Scientist: The target is an AMP-dependent synthetase and ligase from Enterobacteriaceae, possibly a single domain: MESLPGRKKDIIVRGGENISSREVEDILLQHPKIHDACVVAMPDERLGERSCAYVVLKAPHHSLSLEEVVAFFSRKRVAKYKYPEHIVVIEKLPRTASGKIQKFLLRKDIMRRLTQDVCE

The starting nanobody is: DVQLVESGGGLVQPGGSLRLSCAASGFTITDYMMGWFRQAPGKEREFIGAILGEYGLLYYAVSEKGRFTISRDNSKNTLYLQMNSLRPEDTAVYYCAAVGLGKGQKRAEKYYYWGQGTLVTVSS

Predicted structure:
Amino acid sequence: MESLPGRKKDIIVRGGENISSREVEDILLQHPKIHDACVVAMPDERLGERSCAYVVLKAPHHSLSLEEVVAFFSRKRVAKYKYPEHIVVIEKLPRTASGKIQKFLLRKDIMRRLTQDVCE
Amino acid sequence: DVQLVESGGGLVQPGGSLRLSCAASGFTITDYMMGWFRQAPGKEREFIGAILGEYGLLYYAVSEKGRFTISRDNSKNTLYLQMNSLRPEDTAVYYCAAVGLGKGQKRAEKYYYWGQGTLVTVSS
Repeated sequence: MESLPGRKKDIIVRGGENISSREVEDILLQHPKIHDACVVAMPDERLGERSCAYVVLKAPHHSLSLEEVVAFFSRKRVAKYKYPEHIVVIEKLPRTASGKIQKFLLRKDIMRRLTQDVCE
Repeated sequence: DVQLVESGGGLVQPGGSLRLSCAASGFTITDYMMGWFRQAPGKEREFIGAILGEYGLLYYAVSEKGRFTISRDNSKNTLYLQMNSLRPEDTAVYYCAAVGLGKGQKRAEKYYYWGQGTLVTVSS
């Protein structure tokens, strides 16, 4: 599906609330375990969209739970609707030669994850 | 030609940790989806998690709740499973598996290549 016309690429609309993906990414990058981050919209039947954070960790054998991220956002006094609702660890973000993140690959992964959750 | 060899299994006490390895030969693991499965006696094979392709997209079964971590060393063509906070119900034969890039990769029957397995026993 194509993006909706007229909506900024960096906006996730969750239950009528606008979330800046850039704002969430900037907060995530302050976390001591996170090396790189990209926040994308995840389709949701009830809310329209939810935020899904793809994170590259500073150490590849470490883990990062959603609970850890929520605690970090809470300490930063971020409004709760802006909290990431899914965390996906990735070894490296897919980028073009110019350094631009290829978000379509992350969106493809989101659709794979939604399909597997429903079927299994 | 194509071979997957698991190692690192053994006896461990509850609450302990164990790191499993899967050495791959005959193909490059970053061109594939690499999965970990386990099979307890009398049970079907259970998906643990997977790592996909060049960018290393990580998948985990919801039931694992962050106790298990998948990683790989691409220079050694080796997949790892770090298991923490082990419980007696984690006792099983652990398998690594490989499939070409595709969809629906929680299902064991979709995987083409399998190792012989390594036994993990969690007991006091």

How does it sit?

Colleague: Nothing here has been made or assayed; structures and outcomes alike are computed. Numbering is sequential along each chain. The binder's CDR2 lies along the target's Val89 to Lys92, held by backbone hydrogen bonds from Tyr55, Gly56 and Leu58, while its Tyr59 meets the target helix bearing Asp109, Arg112 and Arg113. Framework Arg72 forms a salt bridge with target Glu91.

Scientist: With that as the current lead, how does Y55L/R107K affect recognition?

Colleague: Predicted recognition suffers badly. Binder Tyr55 rests against target Ile90, Lys92 and Pro94, and CDR3's Arg107 pairs with target Glu120. The variant has no reliable placement, and this step cannot separate the edits.

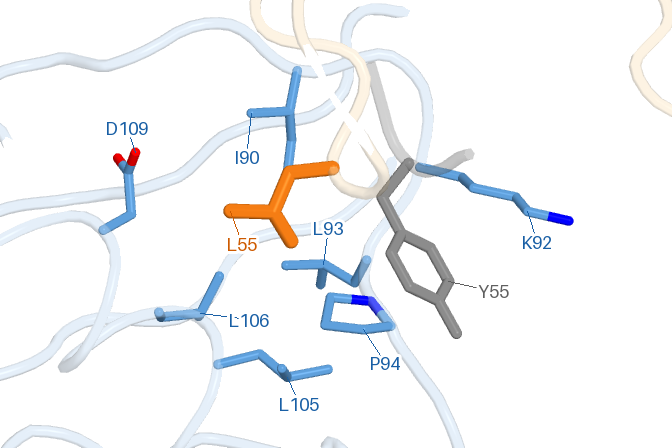
Y55L, with the old side chain gray, the new one orange, and target residues including Ile90, Lys92 and Pro94 blue. Only one of the repeated predictions is pictured each time, with dashes for its possible hydrogen bonds; the text goes by what most predictions agree on, which may be fewer bonds.

Scientist: Is G56L/L57T enhancing, neutral or detrimental for affinity?

Colleague: Strongly detrimental, as modelled. Binder Gly56 bonds to the backbone of target Glu91, and Leu57 touches target Tyr54, Ile90 and Asp109. No convincing complex emerges afterward. Crowding at 56 or lost hydrophobic surface at 57 could be responsible.

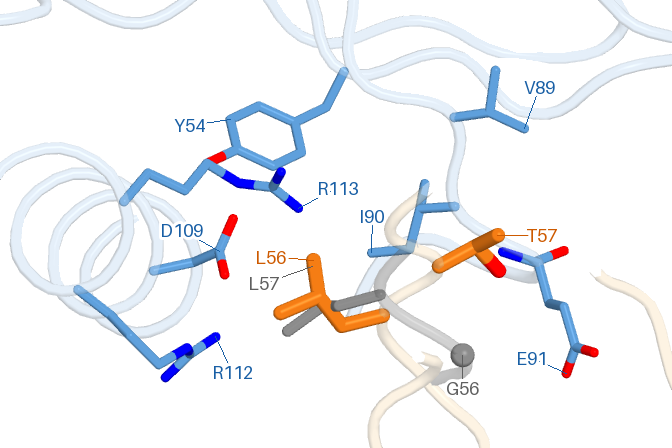
G56L/L57T laid onto the earlier pose, near target Tyr54, Ile90 and Glu91.

Scientist: How would you categorise L52S/Y55L?

Colleague: Affinity-neutral in the prediction, so neither edit is kept. In CDR2, Leu52 grazes target Arg112, whereas Ser52 has no lasting partner. The binder shifts, and Leu55 meets target Pro94, Leu106 and Asp109 without tyrosine's backbone bonds. Binder Leu58 and Tyr60 gain packing, perhaps offsetting Leu57's reduced contact and Glu54's lost salt bridge to target Lys92.

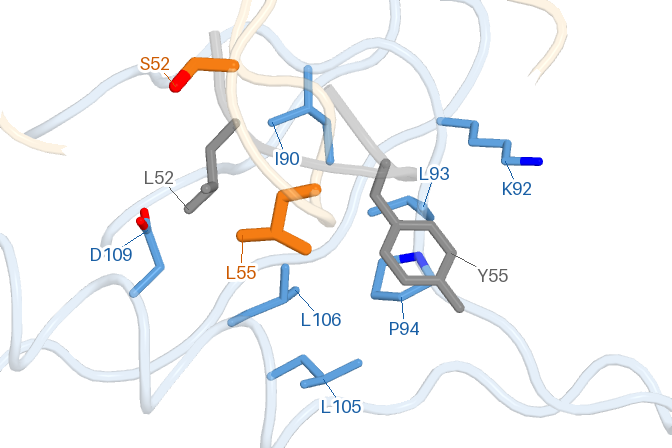
L52S/Y55L, with target Pro94, Leu106 and Asp109.

Scientist: What is the expected outcome of Y55L alone?

Colleague: Probably much diminished binding. The ring's packing on the target loop is removed, and no dependable pose remains. This edit could therefore explain the first step's loss, and Ser52 apparently compensates for it when they come together.

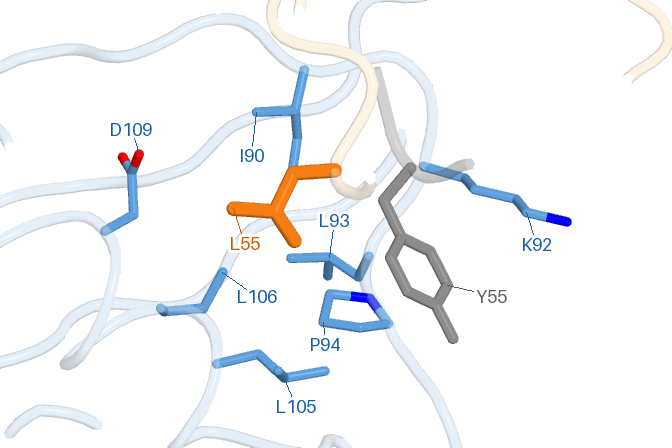
Y55L beside target Ile90, Lys92 and Pro94.

Scientist: Could you help me understand how Q105S affects recognition?

Colleague: Predicted recognition looks essentially the same. CDR3's Gln105 has no stable contact, and serine only brushes target Asp117 and Val118. Binder Leu52 and Lys106 gain packing while Glu54 loses its salt bridge, possibly an even trade. The start remains the current lead.

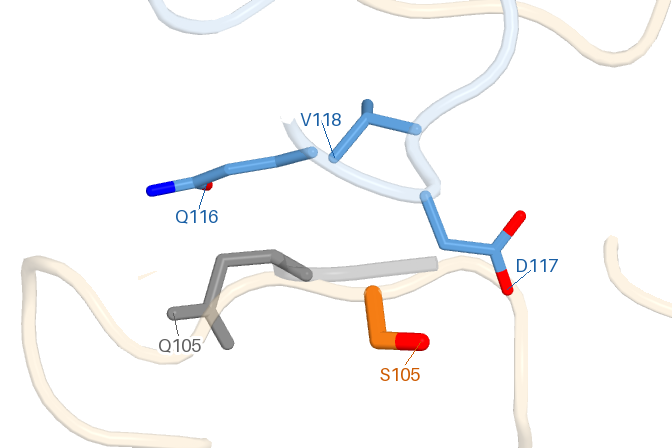
Q105S near target Gln116, Asp117 and Val118.

Scientist: How would you classify Y59W?

Colleague: Severely detrimental to computed affinity. Binder Tyr59 hydrogen-bonds to target Asp109 and Arg112 and leans on Arg113. Tryptophan is bulkier and lacks the hydroxyl, which may be why the variant cannot be placed with confidence.

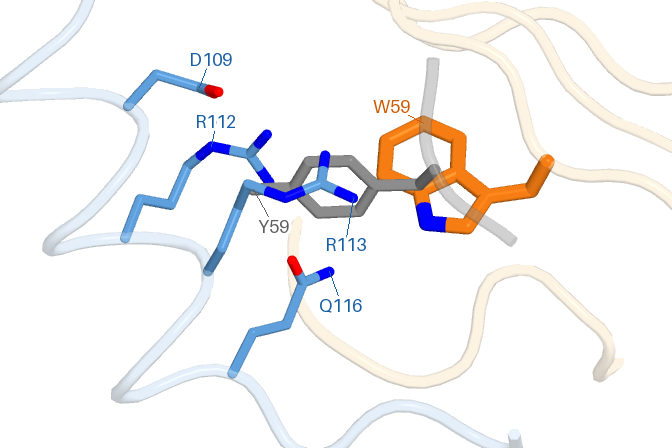
Y59W beside target Asp109, Arg112 and Arg113.

Scientist: Which category fits G56R/K103R?

Colleague: Sharply affinity-reducing, by prediction. CDR3's Lys103 only skims target Gln116, while Gly56 joins the backbone pairing, and the variant's pose is uncertain. Both Gly56 replacements accompany large losses, suggesting little room there, though neither is isolated.

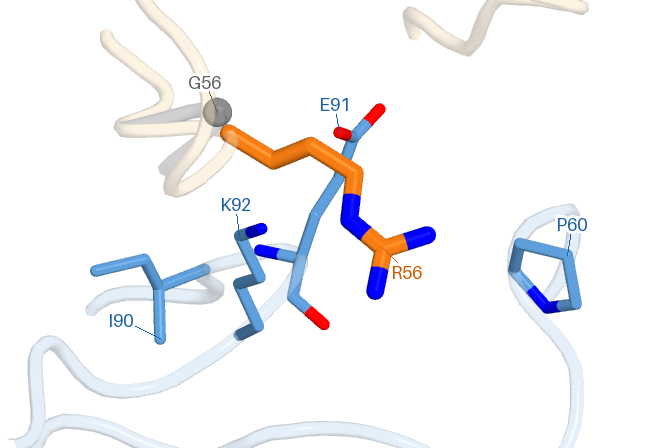
G56R overlaid on the earlier pose, near target Pro60, Ile90, Glu91 and Lys92.

Scientist: What should we expect from G102N?

Colleague: Probably improved binding. Neither glycine nor asparagine holds a contact with the target at this CDR3 position, so the contacts do not explain the gain. G102N is carried into the current lead.

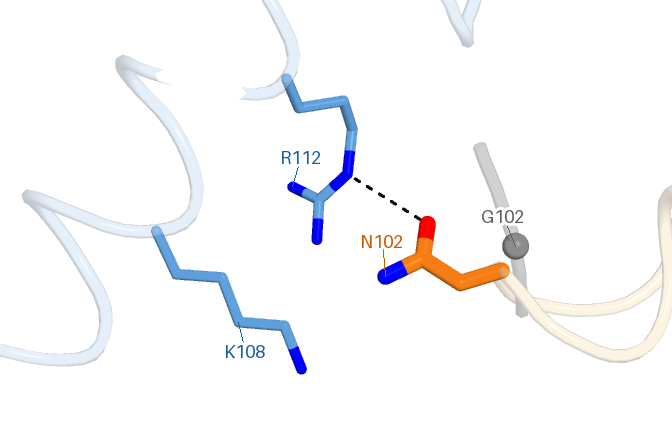
G102N with target Lys108 and Arg112.

Scientist: What does L57Y/Y59W do to recognition?

Colleague: Modelled recognition suffers. Binder Tyr57 keeps leucine's partners and adds target Leu106. Trp59 still lies against target Arg112 and Arg113 and trades Val118 for Gln116, but loses the hydrogen bonds to Asp109 and Arg112. The added packing seems insufficient to compensate.

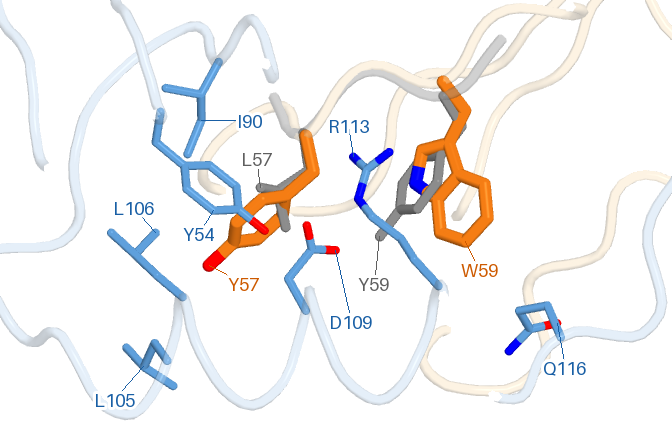
L57Y/Y59W among target Tyr54, Ile90, Leu106, Asp109 and Arg113.

Scientist: And how would you classify Y59W alone on this lead?

Colleague: Detrimental to predicted affinity. The same hydrogen bonds vanish, although binder Gly104 gains a backbone bond to target Gln116. The loss is milder than on the starting design, but again suggests that tyrosine's hydroxyl suits this charged helix.

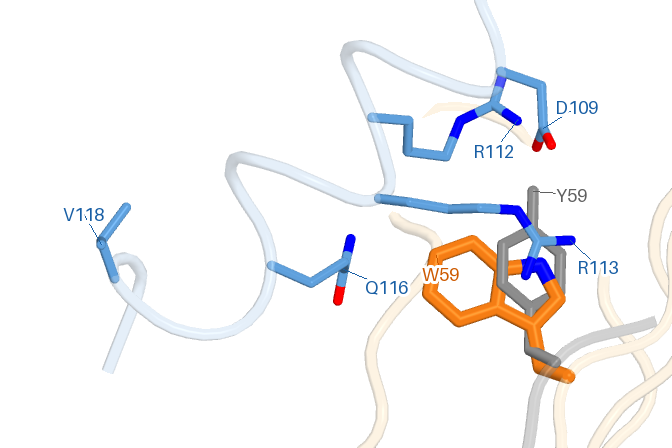
Y59W with target Asp109, Arg112, Gln116 and Val118.

Scientist: How would you categorise Y55D?

Colleague: Heavily affinity-reducing in the model, with no trustworthy pose. A short, charged aspartate is presumably a poor substitute for a ring covering target Ile90, Pro94 and the hydrocarbon stretch of Lys92.

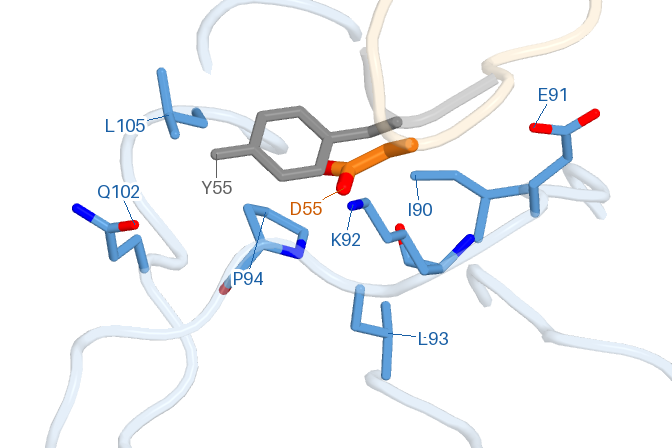
Y55D superimposed on the earlier pose, near target Ile90, Glu91, Lys92 and Pro94.

Scientist: What is expected of Y55L now that Asn102 is present?

Colleague: Probably far weaker binding. Tyr55's packing and backbone bonds again give way to an unresolved complex, so Asn102 offers no apparent rescue. The current lead still carries only G102N.

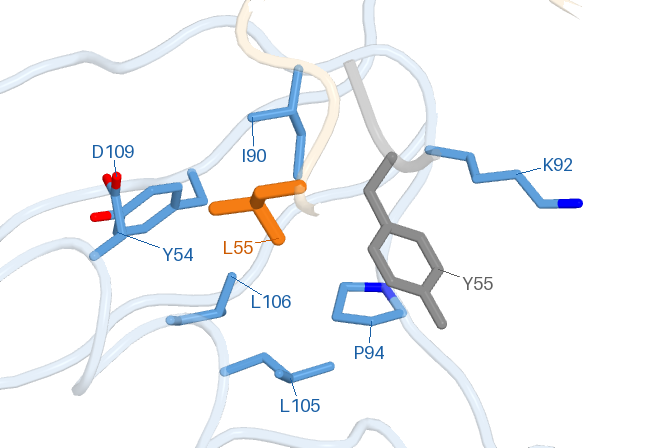
Y55L amid target Ile90, Lys92, Pro94 and Leu106.

Scientist: I wonder how M33D/L57I affects recognition.

Colleague: Predicted recognition improves. CDR1's Met33 has no consistent partner, whereas Asp33 forms a salt bridge with target Arg112. Binder Ile57 retains target Ile90 and Asp109 but releases Tyr54. The charge pair is a plausible cause, though this step isolates neither edit. Both join the current lead.

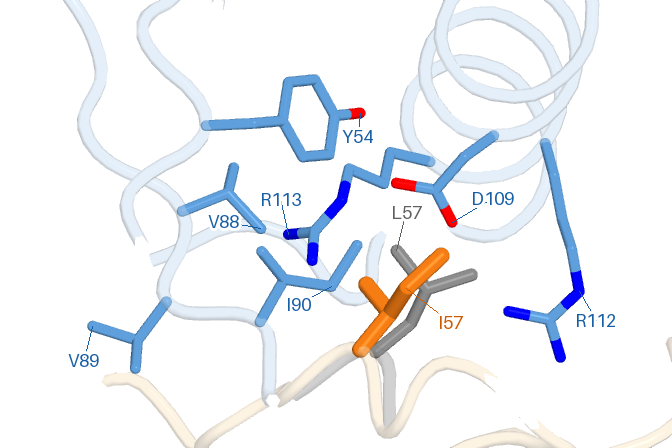
L57I near target Tyr54, Ile90 and Asp109.

Scientist: Is Y55I enhancing, neutral or detrimental?

Colleague: Highly detrimental to modelled affinity, leaving no credible placement. Isoleucine is hydrophobic but probably cannot span target Ile90, Lys92 and Pro94 as the flat ring does. Tyr55 stays.

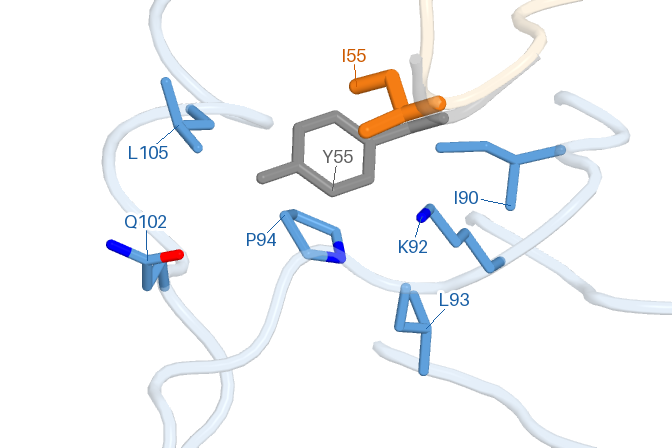
Y55I beside target Ile90, Lys92 and Pro94.

Scientist: Where does L52S fall?

Colleague: Strongly affinity-enhancing, by prediction, and it is kept. Binder Leu52 makes only glancing contact with target Asp109 and Arg112, while serine hydrogen-bonds to Arg112. Binder Asn102 now bonds to that arginine too, Tyr59 reaches target Cys119, and Gln105 meets target Asp117. A small polar residue may let the loops settle around Arg112. Ser52 lacks that bond in L52S/Y55L, so its surroundings seem to matter.

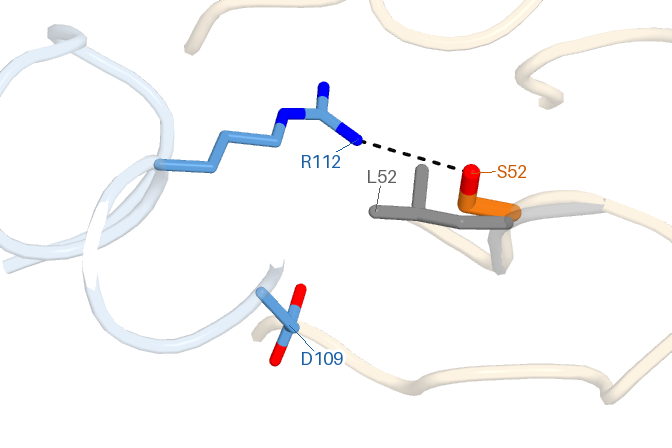
L52S with target Asp109 and Arg112.

Scientist: Which design ranks highest overall?

Colleague: M33D/L52S/L57I/G102N, which ranks far above the start and has a confidently predicted interface: DVQLVESGGGLVQPGGSLRLSCAASGFTITDYDMGWFRQAPGKEREFIGAISGEYGILYYAVSEKGRFTISRDNSKNTLYLQMNSLRPEDTAVYYCAAVGLNKGQKRAEKYYYWGQGTLVTVSS

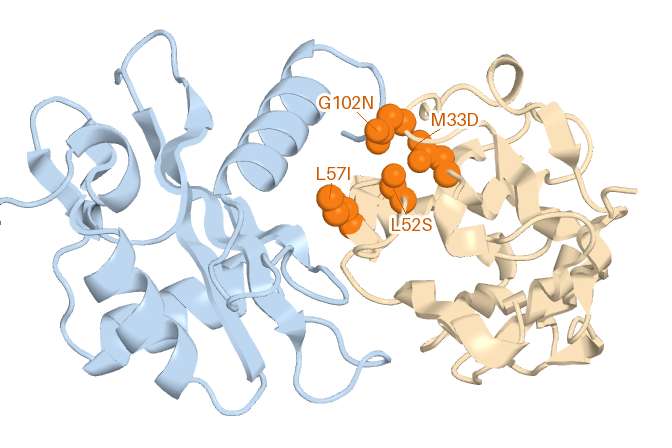
The final complex, with the target pale blue, the binder pale orange and side chains differing from the start as orange spheres.

Scientist: So what does this target want from a binder?

Colleague: The predictions favor a CDR2 whose backbone pairs with target Val89, Glu91 and Lys92, supported by the salt bridge from binder Arg72. Within that loop they favor tyrosine at 55 for packing, probably glycine at 56, an aliphatic residue at 57, and tyrosine at 59 for hydrogen bonds to the helix. Around target Arg112 they favor compact acidic or polar partners, here Asp33, Ser52 and Asn102, while binder Lys106 pairs with target Asp117.

They disfavor tryptophan at 59, aliphatic or acidic replacements at 55, where leucine is tolerated only alongside Ser52, and, less certainly, bulk at 56.